Student: The target is a peptidase A2 domain-containing protein from Chloroflexota: MGTFRVQIEVGDPQGERFLAVEALVDTGATNTTLPSPLLASLGVTPHTTTVFELADGRELELGVGRTWVRVNGLQEFTQVVFASEGTEPILGAVTLEEMGLAVDPVKRRLQPVRKYLM

The starting nanobody, numbered sequentially, is: EVQLVESGGGLVRAGGSLRLSCAASLRNSKITIVNMGWFRQDPGKEREFVAAINLILGTTSYPDSVKGRFTISKDNARNAVYLQMNNLKPEDTAVYYCAVSFRWQAKEEYFAYWGQGTQVTVSS

The predicted pose of the binder on its target:
């Protein structure tokens, strides 16, 4: 499995203040997932909740919101899932696609790709 | 650019107490200091983690060697931290360094900016 970690920056909703956090790049995860206390400290609140199925079949209801994420000089106002502080932060597939980024599994880094309509 | 100003070191007898202080200043930065901590080092030895605090959450971290004897606290208005060291032992003798990190996670390798250090000497 070619997972790796990168530094990302997570912003307040106005894009005025950012906090650095290390996140696991995981294209197998749909959603970017961040610690709830980090998001709360930036004044980001969930606008809805979503039910997620865990690997053992249990269901978990988590808050979902949107805020700024920066990585590699790019930024996007992207969907984020509110997870407990002990959960590893994840940079997920939706955010990567929104930014036009893909994983280079050999060099274990993010690289730009072209976006295609259709 | 970060500037760190440390104070409070000195000579104390075993069983005594000292309080170290560290103030950090940051000019024209959009990035916030998230963690501050203390490390110590004897000459010729590796640097040892002593205490850390997340300035946003207030959560603290200590190794077993000082837990219950040392307390880190913060003053967010001054971007400052204090290390209260009680029941000092001769093995606590070292140069104590203040350090800061901009990352949310309080891993030792993320502390990137360091003070000049202050000597603490504990005599028998």
């Amino acid at each position: 499995m070619g997972t790796f970690r990168v530094q990302i920056e997570v912003g307040d909703p106005q894009g005025e203040r950012f906090l650095a956090v290390e996140a696991l790049v995981d294209t197998g995860a749909t959603n970017t997932t961040l610690p709830s206390p980090l998001l709360a400290s930036l004044g980001v609140t969930p606008h809805t909740t979503t039910v997620f199925e865990l690997a053992d079949g249990r269901e978990l209801e988590l808050g979902v919101g949107r805020t700024w994420v920066r990585v590699n000089g790019l930024q996007e106002f992207t969907q984020v899932v509110f997870a407990s502080e002990g959960t590893e932060p994840i940079l997920g597939a939706v955010t990567l696609e929104e930014m036009g980024l893909a994983v280079d599994p050999v060099k274990r880094r993010l690289q730009p790709v072209r976006k295609y309509l259709m | 650019e970060v500037q760190l100003v440390e104070s409070g070191g000195g000579l104390v007898r075993a069983g005594g107490s000292l309080r170290l202080s560290c103030a950090a200043s940051l000019r024209n930065s959009k990035i916030t200091i998230v963690n501050m901590g203390w490390f110590r080092q004897d000459p010729g030895k590796e640097r040892e983690f002593v205490a850390a605090i997340n300035l946003i959450l207030g959560t603290t971290s200590y190794p077993d060697s000082v837990k219950g004897r040392f307390t880190i606290s913060k003053d967010n208005a001054r971007n400052a931290v204090y290390l209260q060291m009680n029941n000092l032992k001769p093995e606590d003798t070292a140069v104590y360094y203040c350090a800061v990190s901009f990352r949310w996670q309080a891993k030792e390798e993320y502390f990137a900016y360091w003070g000049q250090g202050t000597q603490v000497t504990v005599s028998s």

All structures and outcomes here are computed predictions, not experimental measurements.

What does the binder replacement I56V in CDR2 do?

Tutor: Predicted binding is weaker, so the start remains the current lead. I56 rests against target L19. Valine is one carbon shorter and may not reach it, but this design has no reliable pose to confirm that.

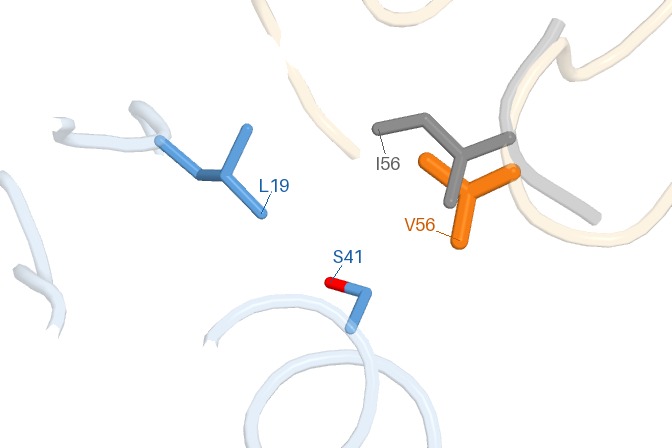
I56V beside target L19 and S41, with the old side chain gray, the new one orange and target residues blue. Each close-up shows one of several predicted models, with close polar atoms joined by dashes; the description keeps to bonds found in a majority of the models.

Student: What about I31Y in CDR1?

Tutor: The modelled interface improves, making this the current lead. Isoleucine only grazes target E9 and F18, whereas tyrosine lies against both and hydrogen-bonds to E9. A ring with a polar tip seems to suit this aromatic and acidic patch. Other contacts shift too: binder V34 takes over target L19 from binder I56 and W104.

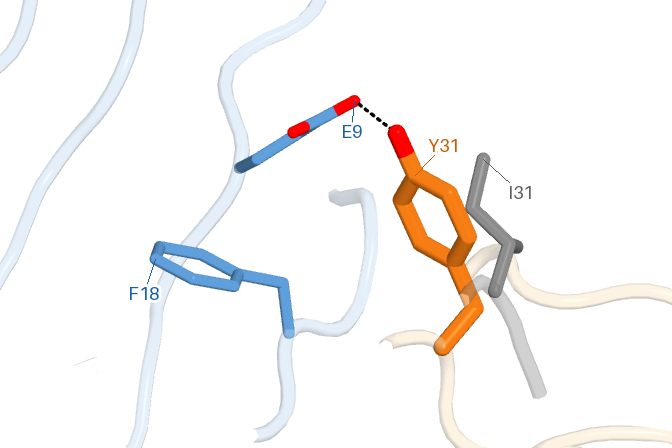
I31Y with target E9 and F18.

Student: And V34P, in the same loop?

Tutor: The predicted effect is negative. Proline still touches target L19, but binder R103 loses its packing against target A20, and binder W104 against target P35. Proline's rigid backbone may disturb how CDR3 sits.

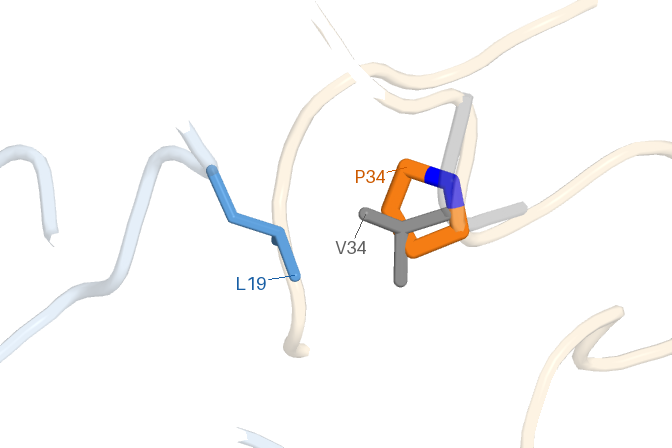
V34P beside target L19.

Student: How does T32V fare?

Tutor: It is expected to enhance affinity and joins the current lead. Both residues make the same backbone hydrogen bond with target F18, so the contacts do not explain the gain.

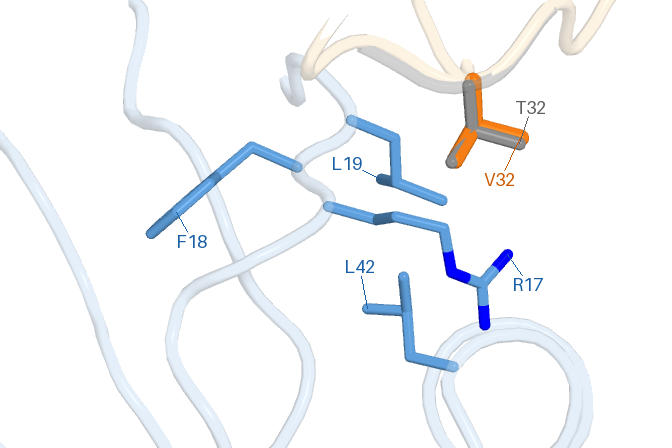
T32V among target R17, F18, L19 and L42.

Student: What happens with L57Y in CDR2?

Tutor: Predicted binding is much weaker. Leucine sits against target P37 and E85, while the tyrosine design finds no dependable placement. The ring may be too bulky for that spot.

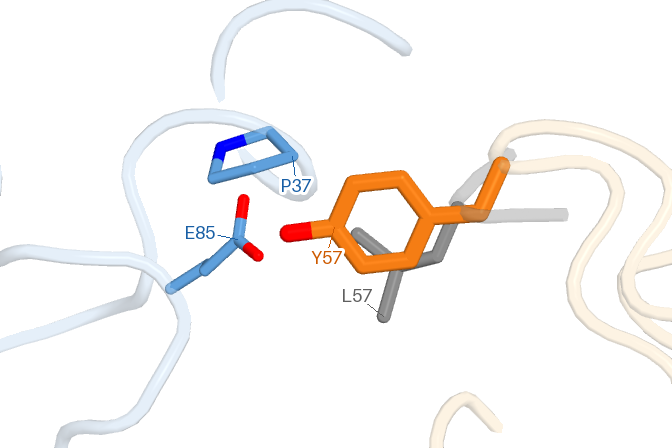
L57Y near target P37 and E85.

Student: And N28T/L57I/R103Y, one in each CDR?

Tutor: The predicted effect is positive, and all three carry forward. Position 28 has no stable target contact either way, and I57 keeps leucine's partners. Y103 gives up arginine's hydrogen bond to target Q7 but spreads across Q7, A20 and V21. Binder Y110 gains packing against target E22, while binder W104 leaves target V21. A ring covering this largely nonpolar stretch of strand plausibly helps, though no replacement is tested alone.

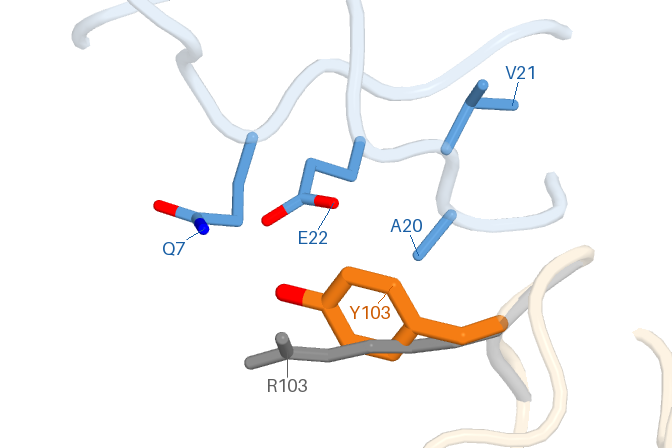
R103Y with target Q7, A20, V21 and E22.

Student: What does F102S in CDR3 do?

Tutor: The modelled interface deteriorates. The backbone hydrogen bond to target A20 survives, but binder K30 loses its backbone bond to target F18, and binder Y31 loses target E9. The phenyl ring may help hold CDR1 in place.

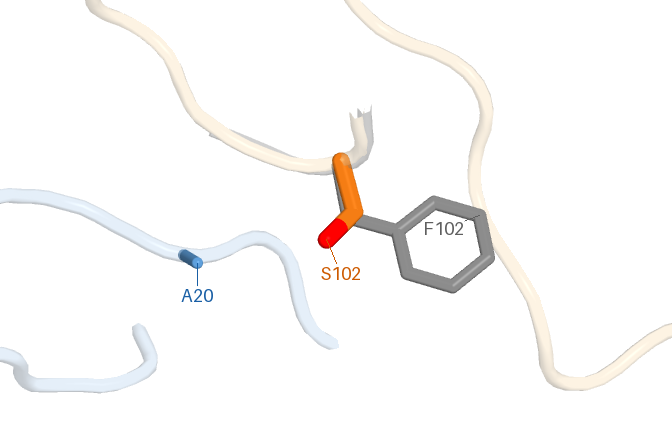
F102S beside target A20.

Student: How about K30P/I57D/Y110R?

Tutor: This design is expected to reduce affinity sharply. P30 keeps the backbone bond to target F18, and R110 trades tyrosine's hydrogen bond and packing at target E22 for a salt bridge. D57 loses target P37 and E85. Placing an acid near that glutamate may be unfavorable, but the other replacements could share the blame.

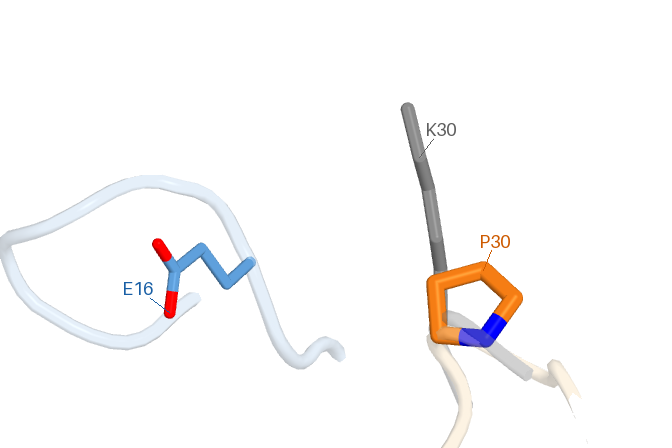
K30P near target E16.

Student: And Y103W?

Tutor: Predicted binding is essentially unchanged, so Y103 stays. Tryptophan covers target Q7, A20 and V21 and adds E22, while binder Y110 stops packing there. The gain and loss may cancel.

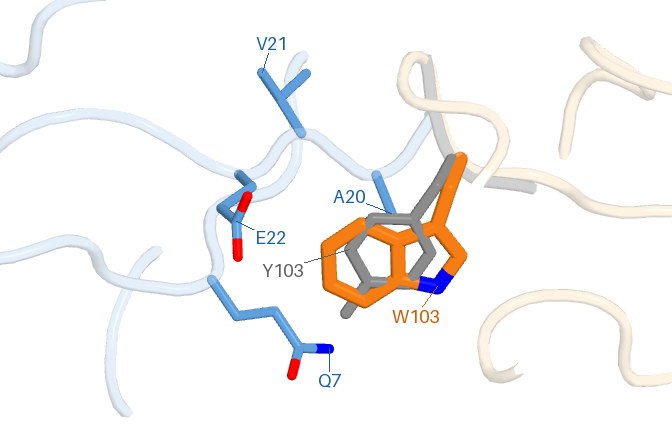
Y103W against target Q7, A20, V21 and E22.

Student: What about K30Y in CDR1?

Tutor: The predicted effect is neutral, and K30 remains. Tyrosine preserves the backbone bond to target F18, leans on target F18 and R70, and hydrogen-bonds to R70. Extra contacts do not necessarily make a better design.

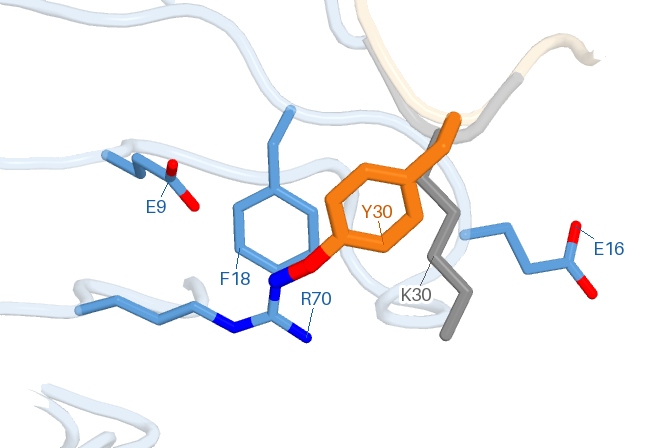
K30Y with target E9, E16, F18 and R70.

Student: What does Q105N in CDR3 do?

Tutor: It is expected to reduce affinity. Both amides touch target E22 and hydrogen-bond to its backbone, so the contacts offer no explanation. The shorter asparagine may make that bond with poorer geometry.

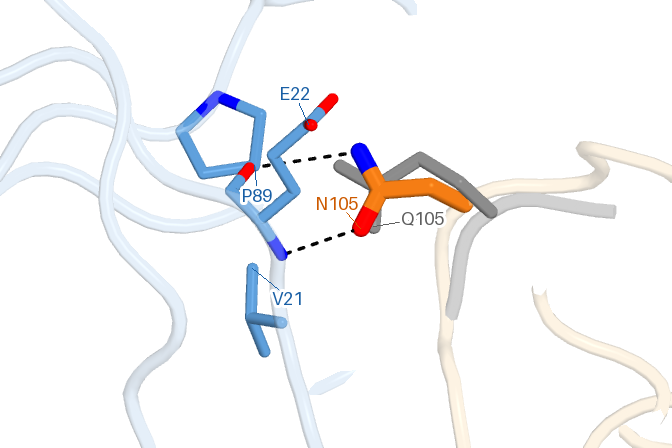
Q105N near target V21, E22 and P89.

Student: And I56H/Y103F/Q105Y?

Tutor: The modelled interface holds level, leaving the current lead in place. H56 still meets target S41, and F103 keeps tyrosine's partners, suggesting the hydroxyl is dispensable. Y105 exchanges its hold on target E22 for packing against V21 and P89. Binder W104 gains target L19, V21 and S41 but loses P35. Opposing effects could be hidden here.

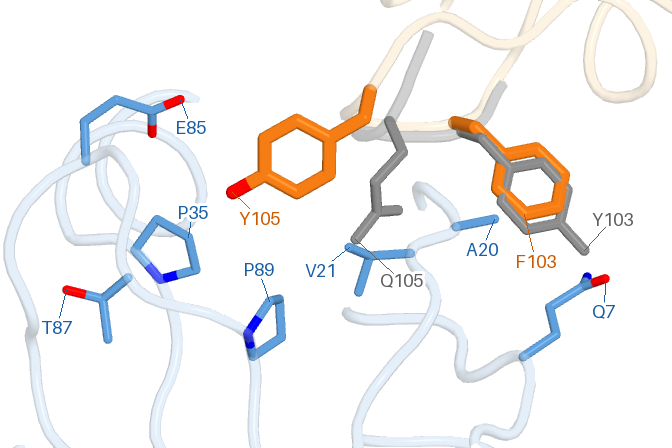
Y103F/Q105Y among target Q7, A20, V21, P35, E85, T87 and P89.

Student: How does T59D/F102Y/Y103L fare?

Tutor: Predicted binding is weaker. D59 in CDR2 loses a faint contact with target E85, and Y102 only brushes target A20, without the backbone bond. L103 retains the ring's partners. Binder K30 and V32 also lose their backbone bonds to target F18. Loosened pairing with this strand is a likely cause, though it cannot be assigned to one replacement.

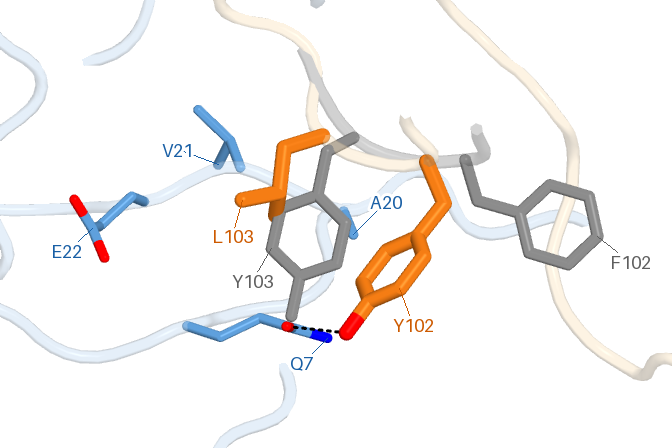
F102Y/Y103L with target Q7, A20, V21 and E22.

Student: What about Y31S/I56L/Q105N?

Tutor: The modelled interface deteriorates markedly. S31 loses target E9 and F18, and both CDR1 backbone bonds to F18 disappear. L56 adds target L19 and N105 adds target V21, but like charges now approach: binder K107 to target R5, and binder E109 to target E22. Q105N is already unfavorable alone, and removing the ring at 31 probably compounds it.

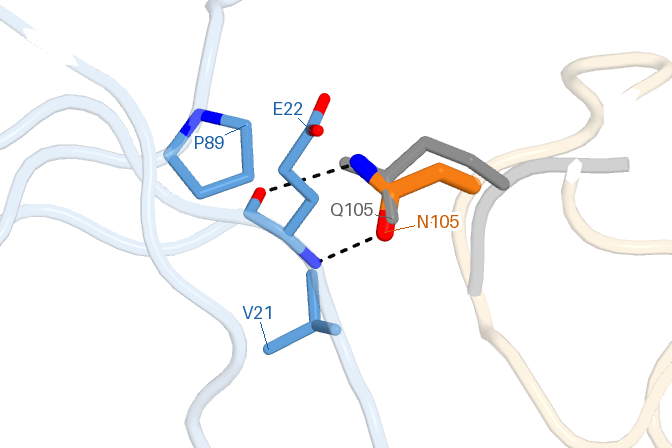
Q105N beside target V21, E22 and P89.

Student: And Y31R/V34Y/Y103G?

Tutor: The predicted effect is strongly negative, with no trustworthy pose. In the current lead, these positions cover target E9 and F18, then L19, then Q7, A20 and V21. Glycine has no side chain to pack, tyrosine may crowd position 34, and arginine may substitute poorly for a ring despite the nearby acid. Their effects cannot be separated.

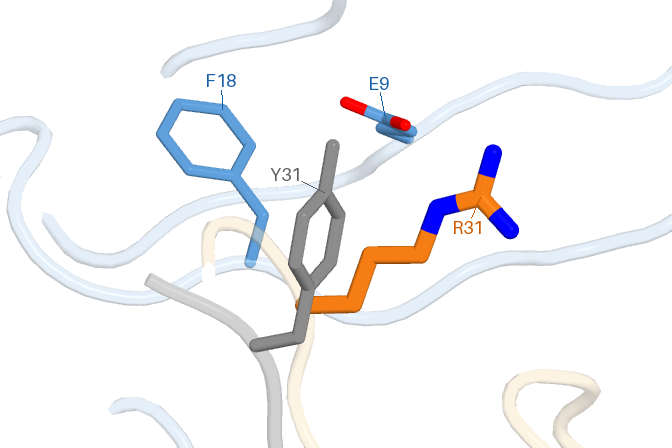
Y31R, laid onto the earlier design's pose, with target E9 and F18.

Student: What happens with V32F?

Tutor: Expected affinity is about the same, so V32 stays. Phenylalanine keeps the backbone bond to target F18 and adds packing against target R17, F18 and L42, while binder Y31 gains a backbone hydrogen bond with R17. There appears to be room for a ring, but no clear reward.

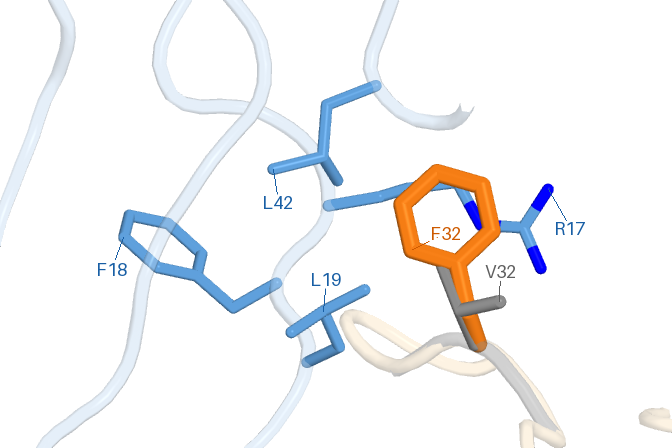
V32F among target R17, F18, L19 and L42.

Student: And Y103F/W104L/Q105P?

Tutor: Predicted binding is far weaker, and no convincing pose emerges. In the current lead, W104 bonds backbone to backbone with target A20 and nestles against P35, P37 and L38. Leucine may underfill that space, while proline cannot make glutamine's hydrogen bond to target E22 and may distort the loop. F103 is tolerated in another combination, so suspicion falls on the other two.

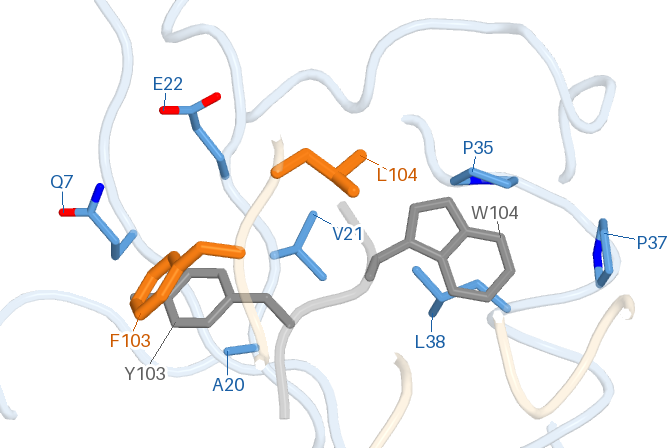
Y103F/W104L, laid onto the earlier design's pose, with target Q7, A20, V21, E22, P35, P37 and L38.

Student: Which design is best overall?

Tutor: The one carrying N28T/I31Y/T32V/L57I/R103Y. Its predicted binding is far stronger than the start's, and its interface is modelled with confidence.

Its sequence is: EVQLVESGGGLVRAGGSLRLSCAASLRTSKYVIVNMGWFRQDPGKEREFVAAINLIIGTTSYPDSVKGRFTISKDNARNAVYLQMNNLKPEDTAVYYCAVSFYWQAKEEYFAYWGQGTQVTVSS

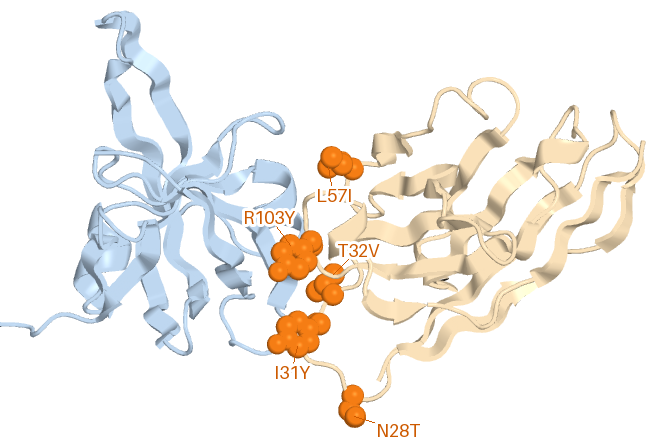
The whole final complex, with the target pale blue, the binder pale orange and side chains that differ from the start as orange spheres.

Student: What does this target want from a binder?

Tutor: The predictions favor backbone pairing along a target strand, with binder 30 and 32 bonding to F18, and binder 102 and 104 to A20. Around that, they favor tyrosine at 31 for target E9 and F18, valine over threonine at 32, phenylalanine at 102 and an aromatic ring at 103. Aliphatic side chains suit 34, 56 and 57, with isoleucine preferred to valine at 56. The best model also keeps binder W104 against target P35, P37 and L38, and surrounds target E22 with binder Q105, Y110 and the salt-bridging K107.

They disfavor proline at 34, tyrosine at 57, serine at 102 and asparagine at 105. Less certainly, since the evidence comes from combinations, they argue against an acid at 57 and against removing the rings at 31, 103 or 104. Larger rings at 30, 32 or 103 add contacts without a predicted gain.